# Shaping a nanobody against a nuclear transport factor 2 family protein

Our target is a nuclear transport factor 2 family protein, or possibly one domain of it: MSSLAAGKPADIEANKKLVREFYEMAFNQHKPTEAAKKYIGSKYIQHNPHVPNGSEAFYSYFEKHFKENPKAHVEIKRVLGDGDLVVLHLLSKENEKDRGRAIVDIFRVENGKIVEHWDVIQEVPEKSANTNTMF

Our starting nanobody, numbered sequentially like the target: QVQLQESGGGLVQAGGSLRLSCAASGTDFIFDIMGWYRQAPGKEREFVATISYFGVTNYADSVKGRFTISRDNAKNTVYLQMNSLKPEDTAVYYCAVTNIIRRGKVYWGQGTQVTVSS

The predicted pose of the binder on its target:
Amino acid sequence: MSSLAAGKPADIEANKKLVREFYEMAFNQHKPTEAAKKYIGSKYIQHNPHVPNGSEAFYSYFEKHFKENPKAHVEIKRVLGDGDLVVLHLLSKENEKDRGRAIVDIFRVENGKIVEHWDVIQEVPEKSANTNTMF
Amino acid sequence: QVQLQESGGGLVQAGGSLRLSCAASGTDFIFDIMGWYRQAPGKEREFVATISYFGVTNYADSVKGRFTISRDNAKNTVYLQMNSLKPEDTAVYYCAVTNIIRRGKVYWGQGTQVTVSS
């Protein structure tokens, strides 16, 4: 049992499972408030420059978003872990007609709770220089 | 289909004030960034101000301290309060909205004229 400031080694597979469950509940079941209460910690440090810190900004935005976009969904393509970080690579669509966006989300997990978030987003274009897709 | 209706432009004396409004309709999308751009005759369209859904603002240096952007999320409407107007503020002002969190596409209004006379 550690008695020093050094933290326990991250349980990468547990963290990957945690973040996947959070994302499915929030973005496919359209339950962002429930997901935030279950999976987000007492702090939620936000690095998206358009969104303030805290879980309330997350769930208040997406409660309204999914009410207005009830067919929105995500397809998680890759889940990667490194230390206390989990990375999701995914396709996000607002409806069946939407070509979608490629999203990379990065979450930091601390003591079994999500506490920090980064993302990048790129539109899926109509034309591509190759045939491999963005996924 | 997104529809943007700007209003509040007009003719004003230097040192005066105007308040622009832009209401967005015709879509179920949340606009997480709303803002204003302007284009003077013979010049490129330039950034004026933006405001996020959560109230984060950004201003061009040329308007800081004189212009204030705000939004009413319930009405899906953005406002630009323009004080201490100068002749160089004369331009067509365009409302712009986007959902940068999910889409990245920008929607533009048709513009409203602001003319500042000396």

Every structure here is computed, and whether binding rises or falls is a prediction that no measurement has confirmed.

## Step 1

We begin with four swaps in the nanobody, D32A, V56F, I100Y and R102H, and they are predicted to impair binding. Originally, R102 in CDR3 forms a salt bridge with target E94, while I100 rests against target H50. The variant has no reliable pose. Histidine, being shorter and mostly neutral, may be unable to keep that bridge.

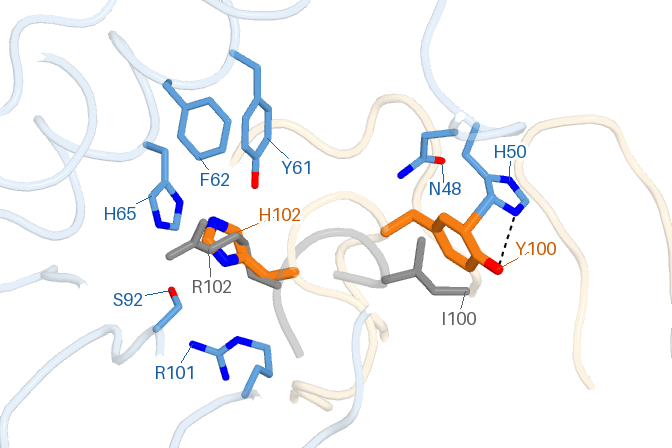
R102H and I100Y near target H50, Y61 and F62, with old side chains gray, new ones orange and target residues blue. Only one of the repeated predictions is pictured each time, with dashes for its possible hydrogen bonds; some don't hold up in repeat predictions, and the text doesn't count them.

## Step 2

Back on the starting design, I30T, V56F, I100V and R103I also impair predicted binding. I30 in CDR1 lies against target Y61, K64 and H65, and threonine offers less nonpolar surface there. But the variant cannot be placed with confidence, so the cause stays open.

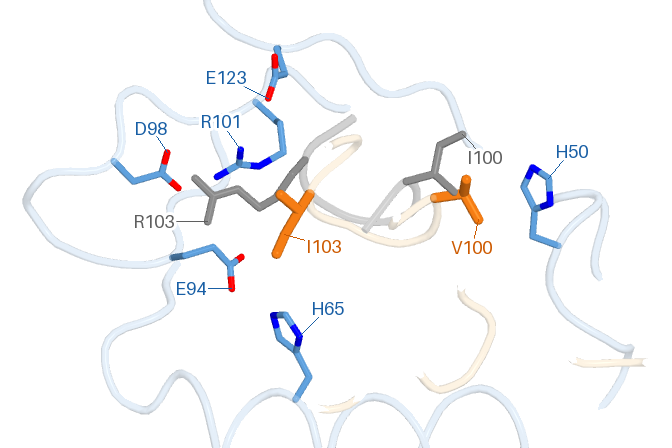
R103I and I100V, with target H50, R101 and E123.

## Step 3

Next come D32Y, F54L, I101L and R102E, which are expected to impair binding. We remove an aromatic ring from beside target V51, P52, A57 and Y61, and put a negative charge where arginine pairs with target E94. Repulsion is plausible, though we have no trustworthy pose to check.

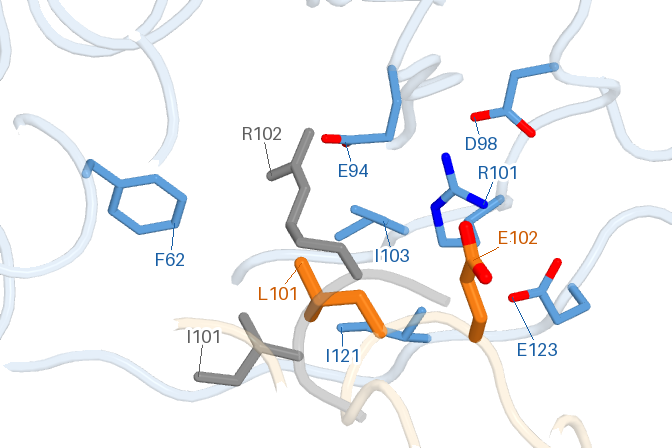
R102E and I101L laid onto the earlier pose, near target F62, E94 and I121.

## Step 4

Together, S52G, I101F, R103P and K105R are predicted to improve binding greatly, giving us a new working design.

Look at CDR3. Where I101 meets only target Y61, F101 reaches Y61, F62 and I121, a nonpolar patch that should suit a broad ring. P103 settles against target I121 and E123, and R105 gains a salt bridge to target E94. In CDR2, position 52 still just grazes target H50.

The pose shifts too: binder F31 arrives at target V51, A57 and Y61, while CDR1 loosens its hold on K64, H65 and E68. No single swap can claim the gain.

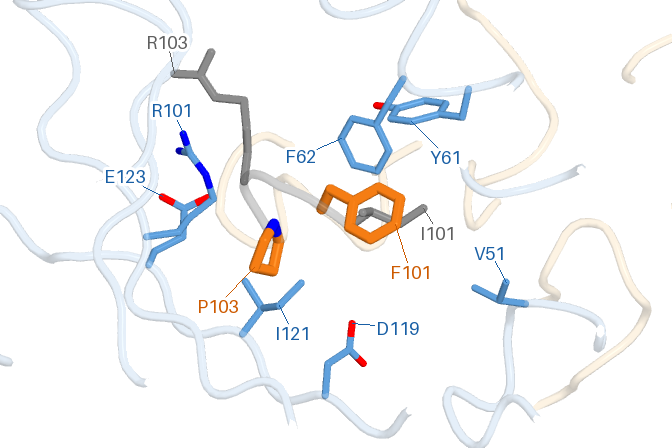
I101F and R103P among target Y61, F62, I121 and E123.

## Step 5

On this working design, F31W, V56F and R102D are predicted to impair binding severely. No dependable pose emerges. Tryptophan may be too large for F31's place, and aspartate would probably repel R102's partner, target E94.

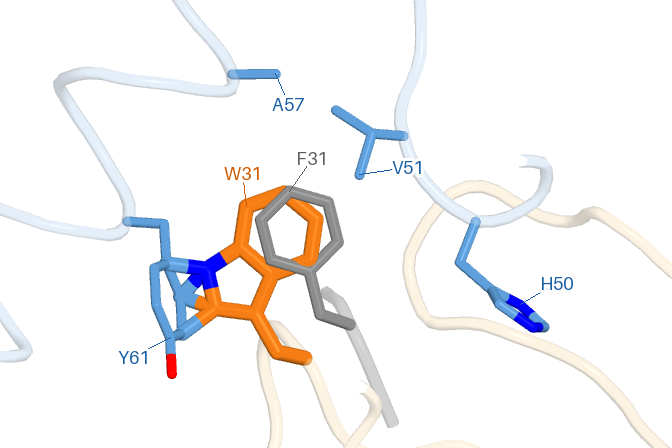
F31W beside target V51, A57 and Y61.

## Step 6

With D28I, T98R, G104R and R105K, predicted binding is again heavily impaired. I28 and R98 find no lasting contact. R104 keeps glycine's backbone hydrogen bond to target E123, but K105 loses the bridge to target E94, and P103 leaves target I121. Lysine preserves the charge, so arginine's reach and shape may matter.

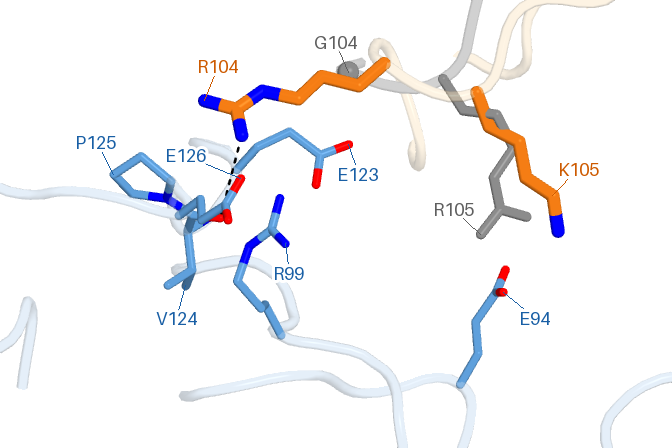
G104R and R105K near target E94 and E123.

## Step 7

Now take I30L, I33S, V56H and R102N: the prediction is impaired binding. L30 gains contact with target Y61 and H65, but positions 33 and 56 let go of target H50, and neutral N102 gives up the bridge to E94. As the pose moves, binder F101 leaves target Y61 and F62. Those losses apparently outweigh the gains.

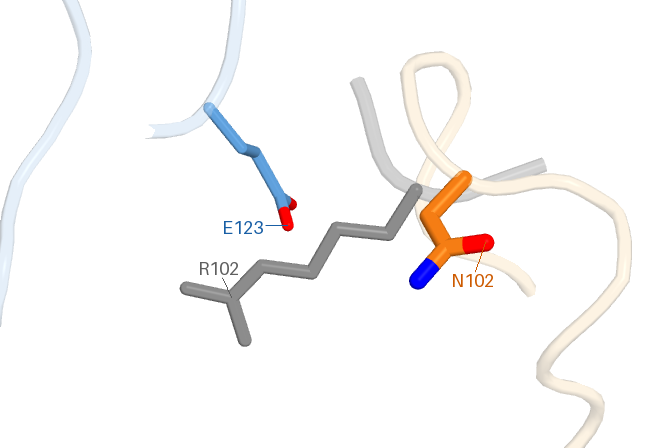
R102N near target E123, with the old binder laid onto the new pose.

## Step 8

I30M and N58D are predicted to improve binding, and both join the working design. I30 only brushes target Y61, whereas the longer, flexible methionine reaches target A57. Binder N99 also gains a hydrogen bond to Y61. Position 58 has no stable contact before or after, so the contacts leave its role unexplained.

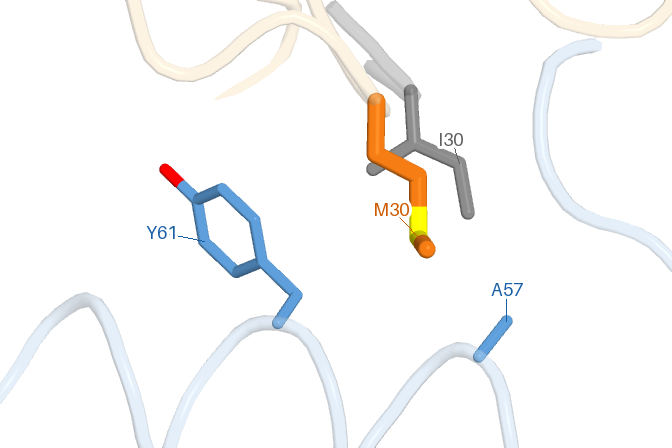
I30M with target A57 and Y61.

## Step 9

We try I33H, F54L, R102L and G104L, and predicted binding is sharply impaired. In the working design, R102 bridges target E94 and E123, which leucine cannot do. I33 and F54 also touch target H50 and P52. Without a credible pose, we cannot apportion the loss.

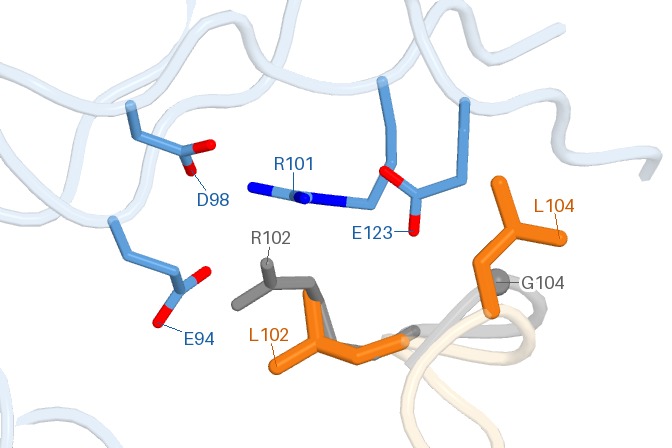
R102L and G104L near target E94, R101 and E123.

## Step 10

The pair F29S and T98R is expected to impair binding. Neither original residue holds the target, and afterwards S29 only skims target Y61. Yet the pose shifts: binder F31 leaves target V51, A57 and Y61, and binder Y53 and F54 move in. The effect therefore looks indirect.

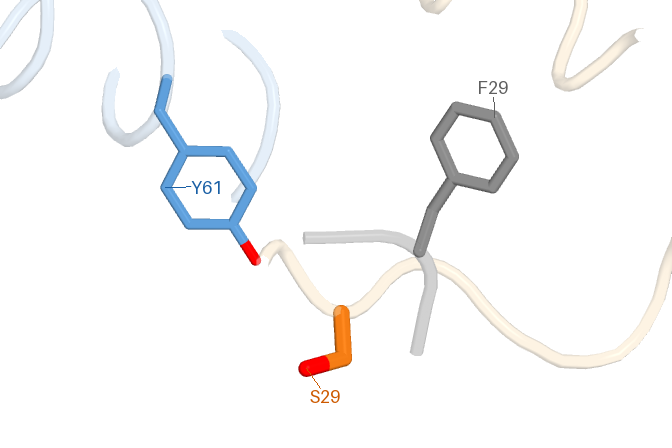
F29S near target Y61, with the old binder laid onto the new pose.

## Step 11

What about I100W with G104H? They are predicted to impair binding. Tryptophan extends isoleucine's contact with target H50 to V51 and Y61, and hydrogen-bonds to H50. But position 104 loses its backbone bond to target E123, and the shifted pose dislodges binder F31. A residue can gain contacts while the design as a whole suffers.

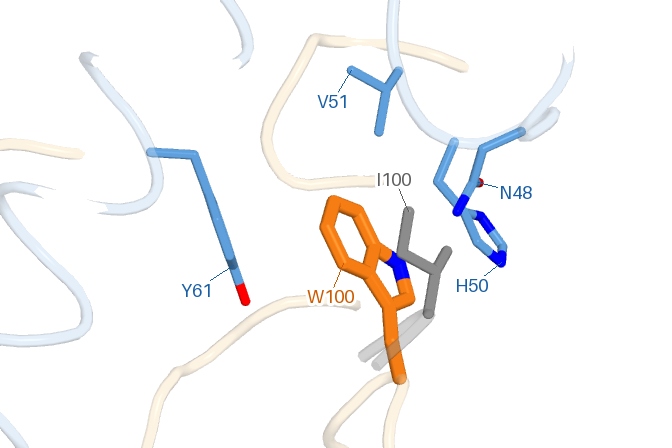
I100W among target H50, V51 and Y61.

## Step 12

F31W, N99A, I100M and R105F bring a large predicted impairment. M100 stays against target H50, but W31 loses its nonpolar seat, A99 cannot hydrogen-bond to target Y61, and F105 cannot pair with target E94. In the shifted pose, R102's bridge to E94 goes too, so both nonpolar and charged anchors seem to give way.

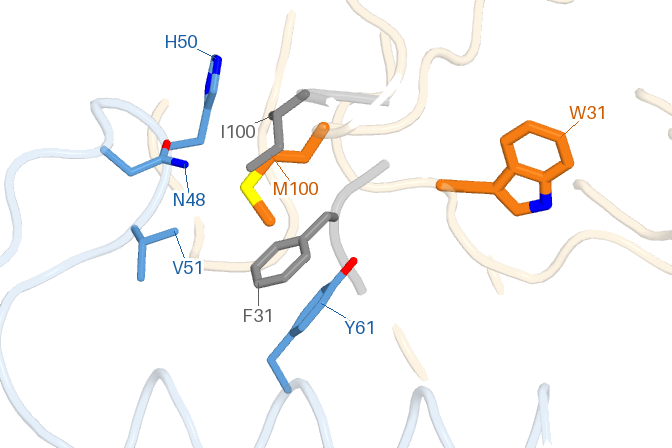
F31W and I100M near target H50, V51 and Y61, with the old binder laid onto the new pose.

## Step 13

Swapping in G52E and F101Q impairs predicted binding. E52 gains a hydrogen bond to target H50, but the nanobody adopts a different pose, where Q101 keeps target I121 and loses Y61 and F62. A polar amide is probably a poor substitute for the ring.

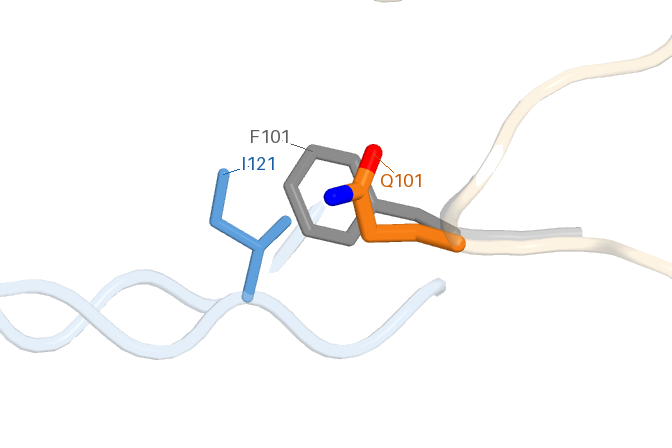
F101Q at target I121, with the old binder laid onto the new pose.

## Step 14

D28I, V56S, D58N and T98R are computed to impair binding. S56 trades valine's nonpolar contact with target H50 for hydrogen bonds to H50 and the backbone of P49. Such bonds compete with water and may repay little. Position 28 also releases target Y61 and K64, while positions 58 and 98 remain out of contact.

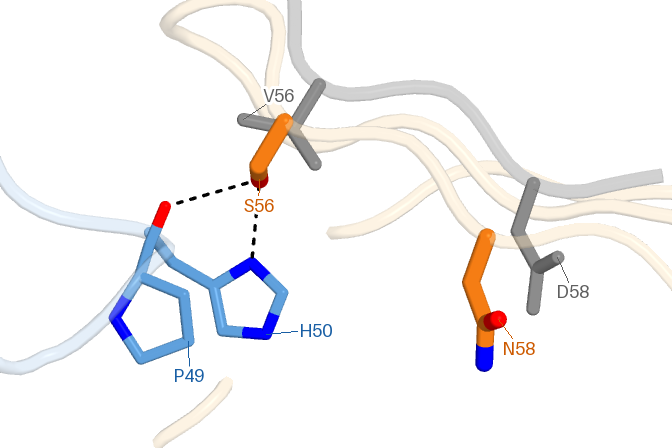
V56S and D58N, with target P49 and H50.

## Step 15

In CDR1, T27N, D28I and F29S are predicted to improve binding, and we carry all three forward. N27 lightly touches target E68, and S29 now lies against target Y61. I28 gives up aspartate's contacts but removes a negative charge near E68, which may relieve repulsion. Notice that D28I and F29S appear earlier in losing designs, always alongside T98R. A swap's company may matter.

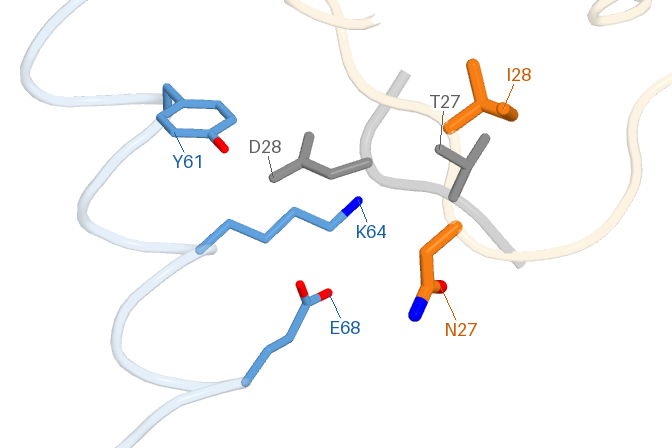
D28I and T27N near target Y61, K64 and E68.

## Step 16

The swaps G52L, R102I and R105Y are predicted to impair binding markedly. In a different pose, L52 meets target H50 and I102 meets E123, but the salt bridges from both arginines are gone. Nonpolar contact seems poor compensation at this acidic patch.

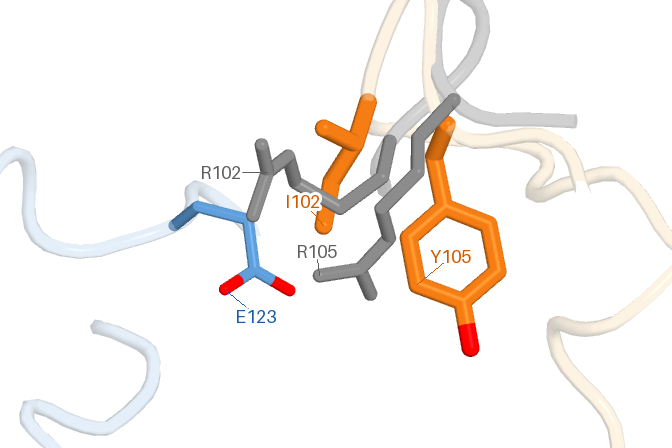
R102I and R105Y near target E123, with the old binder laid onto the new pose.

## Step 17

For V56S with F101L, we see a steep impairment in predicted binding. The pose changes, and this time S56 has no lasting contact. L101 leaves target Y61 and F62 to lie along R101, I121 and E123. Leucine is nonpolar too, which suggests that the ring's shape matters, although the two swaps cannot be separated.

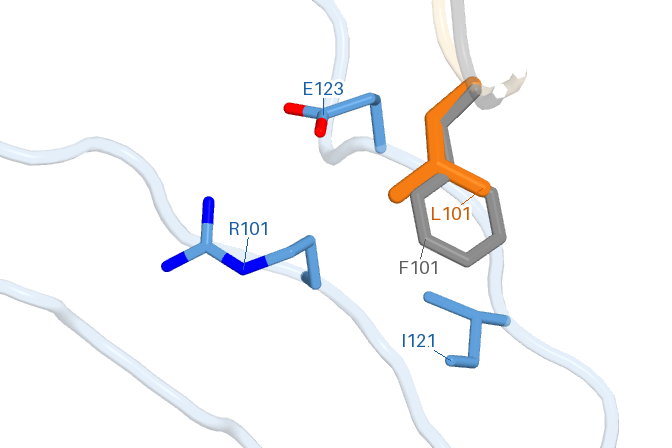
F101L by target R101, I121 and E123, with the old binder laid onto the new pose.

## What this target wants

Our best design comes from step 15 and combines the swaps of steps 4, 8 and 15. Its modelled interface is confident, and it is predicted to bind far better than the start: QVQLQESGGGLVQAGGSLRLSCAASGNISMFDIMGWYRQAPGKEREFVATIGYFGVTDYADSVKGRFTISRDNAKNTVYLQMNSLKPEDTAVYYCAVTNIFRPGRVYWGQGTQVTVSS

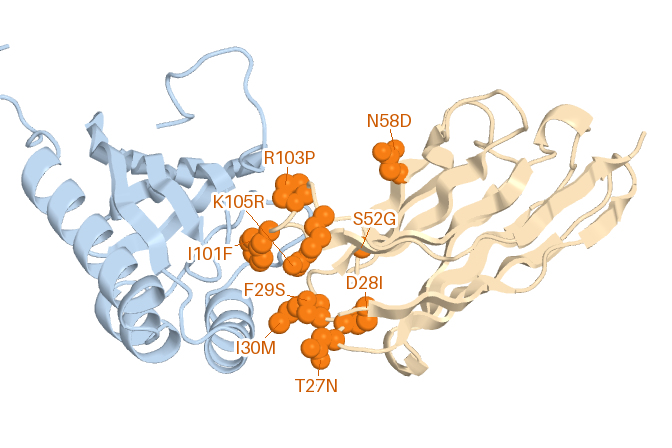
The final complex, target pale blue and binder pale orange, with side chains that differ from the start as orange spheres.

So what do the predictions favor? First, cover the target's nonpolar surface with phenylalanines: binder F101 against Y61, F62 and I121, and binder F31 against V51, A57 and Y61. Binder S29 and M30 add contact with Y61.

Second, surround target H50 with the modest aliphatic side chains of binder I33, V56 and I100, and keep binder F54 against target P52.

Third, answer the acidic patch with arginines. Binder R102 bridges target E94 and E123 despite the nearby positive charge of target R101, and binder R105 also pairs with E94. Between the arginines, P103 rests against target I121 and E123.

Since swaps always come in groups, the cautions are inferences. The predictions favor avoiding neutral or acidic residues at binder 102, replacements for F101 or R105, tryptophan at 31, arginine at 98, and bulky side chains in place of G52 or G104.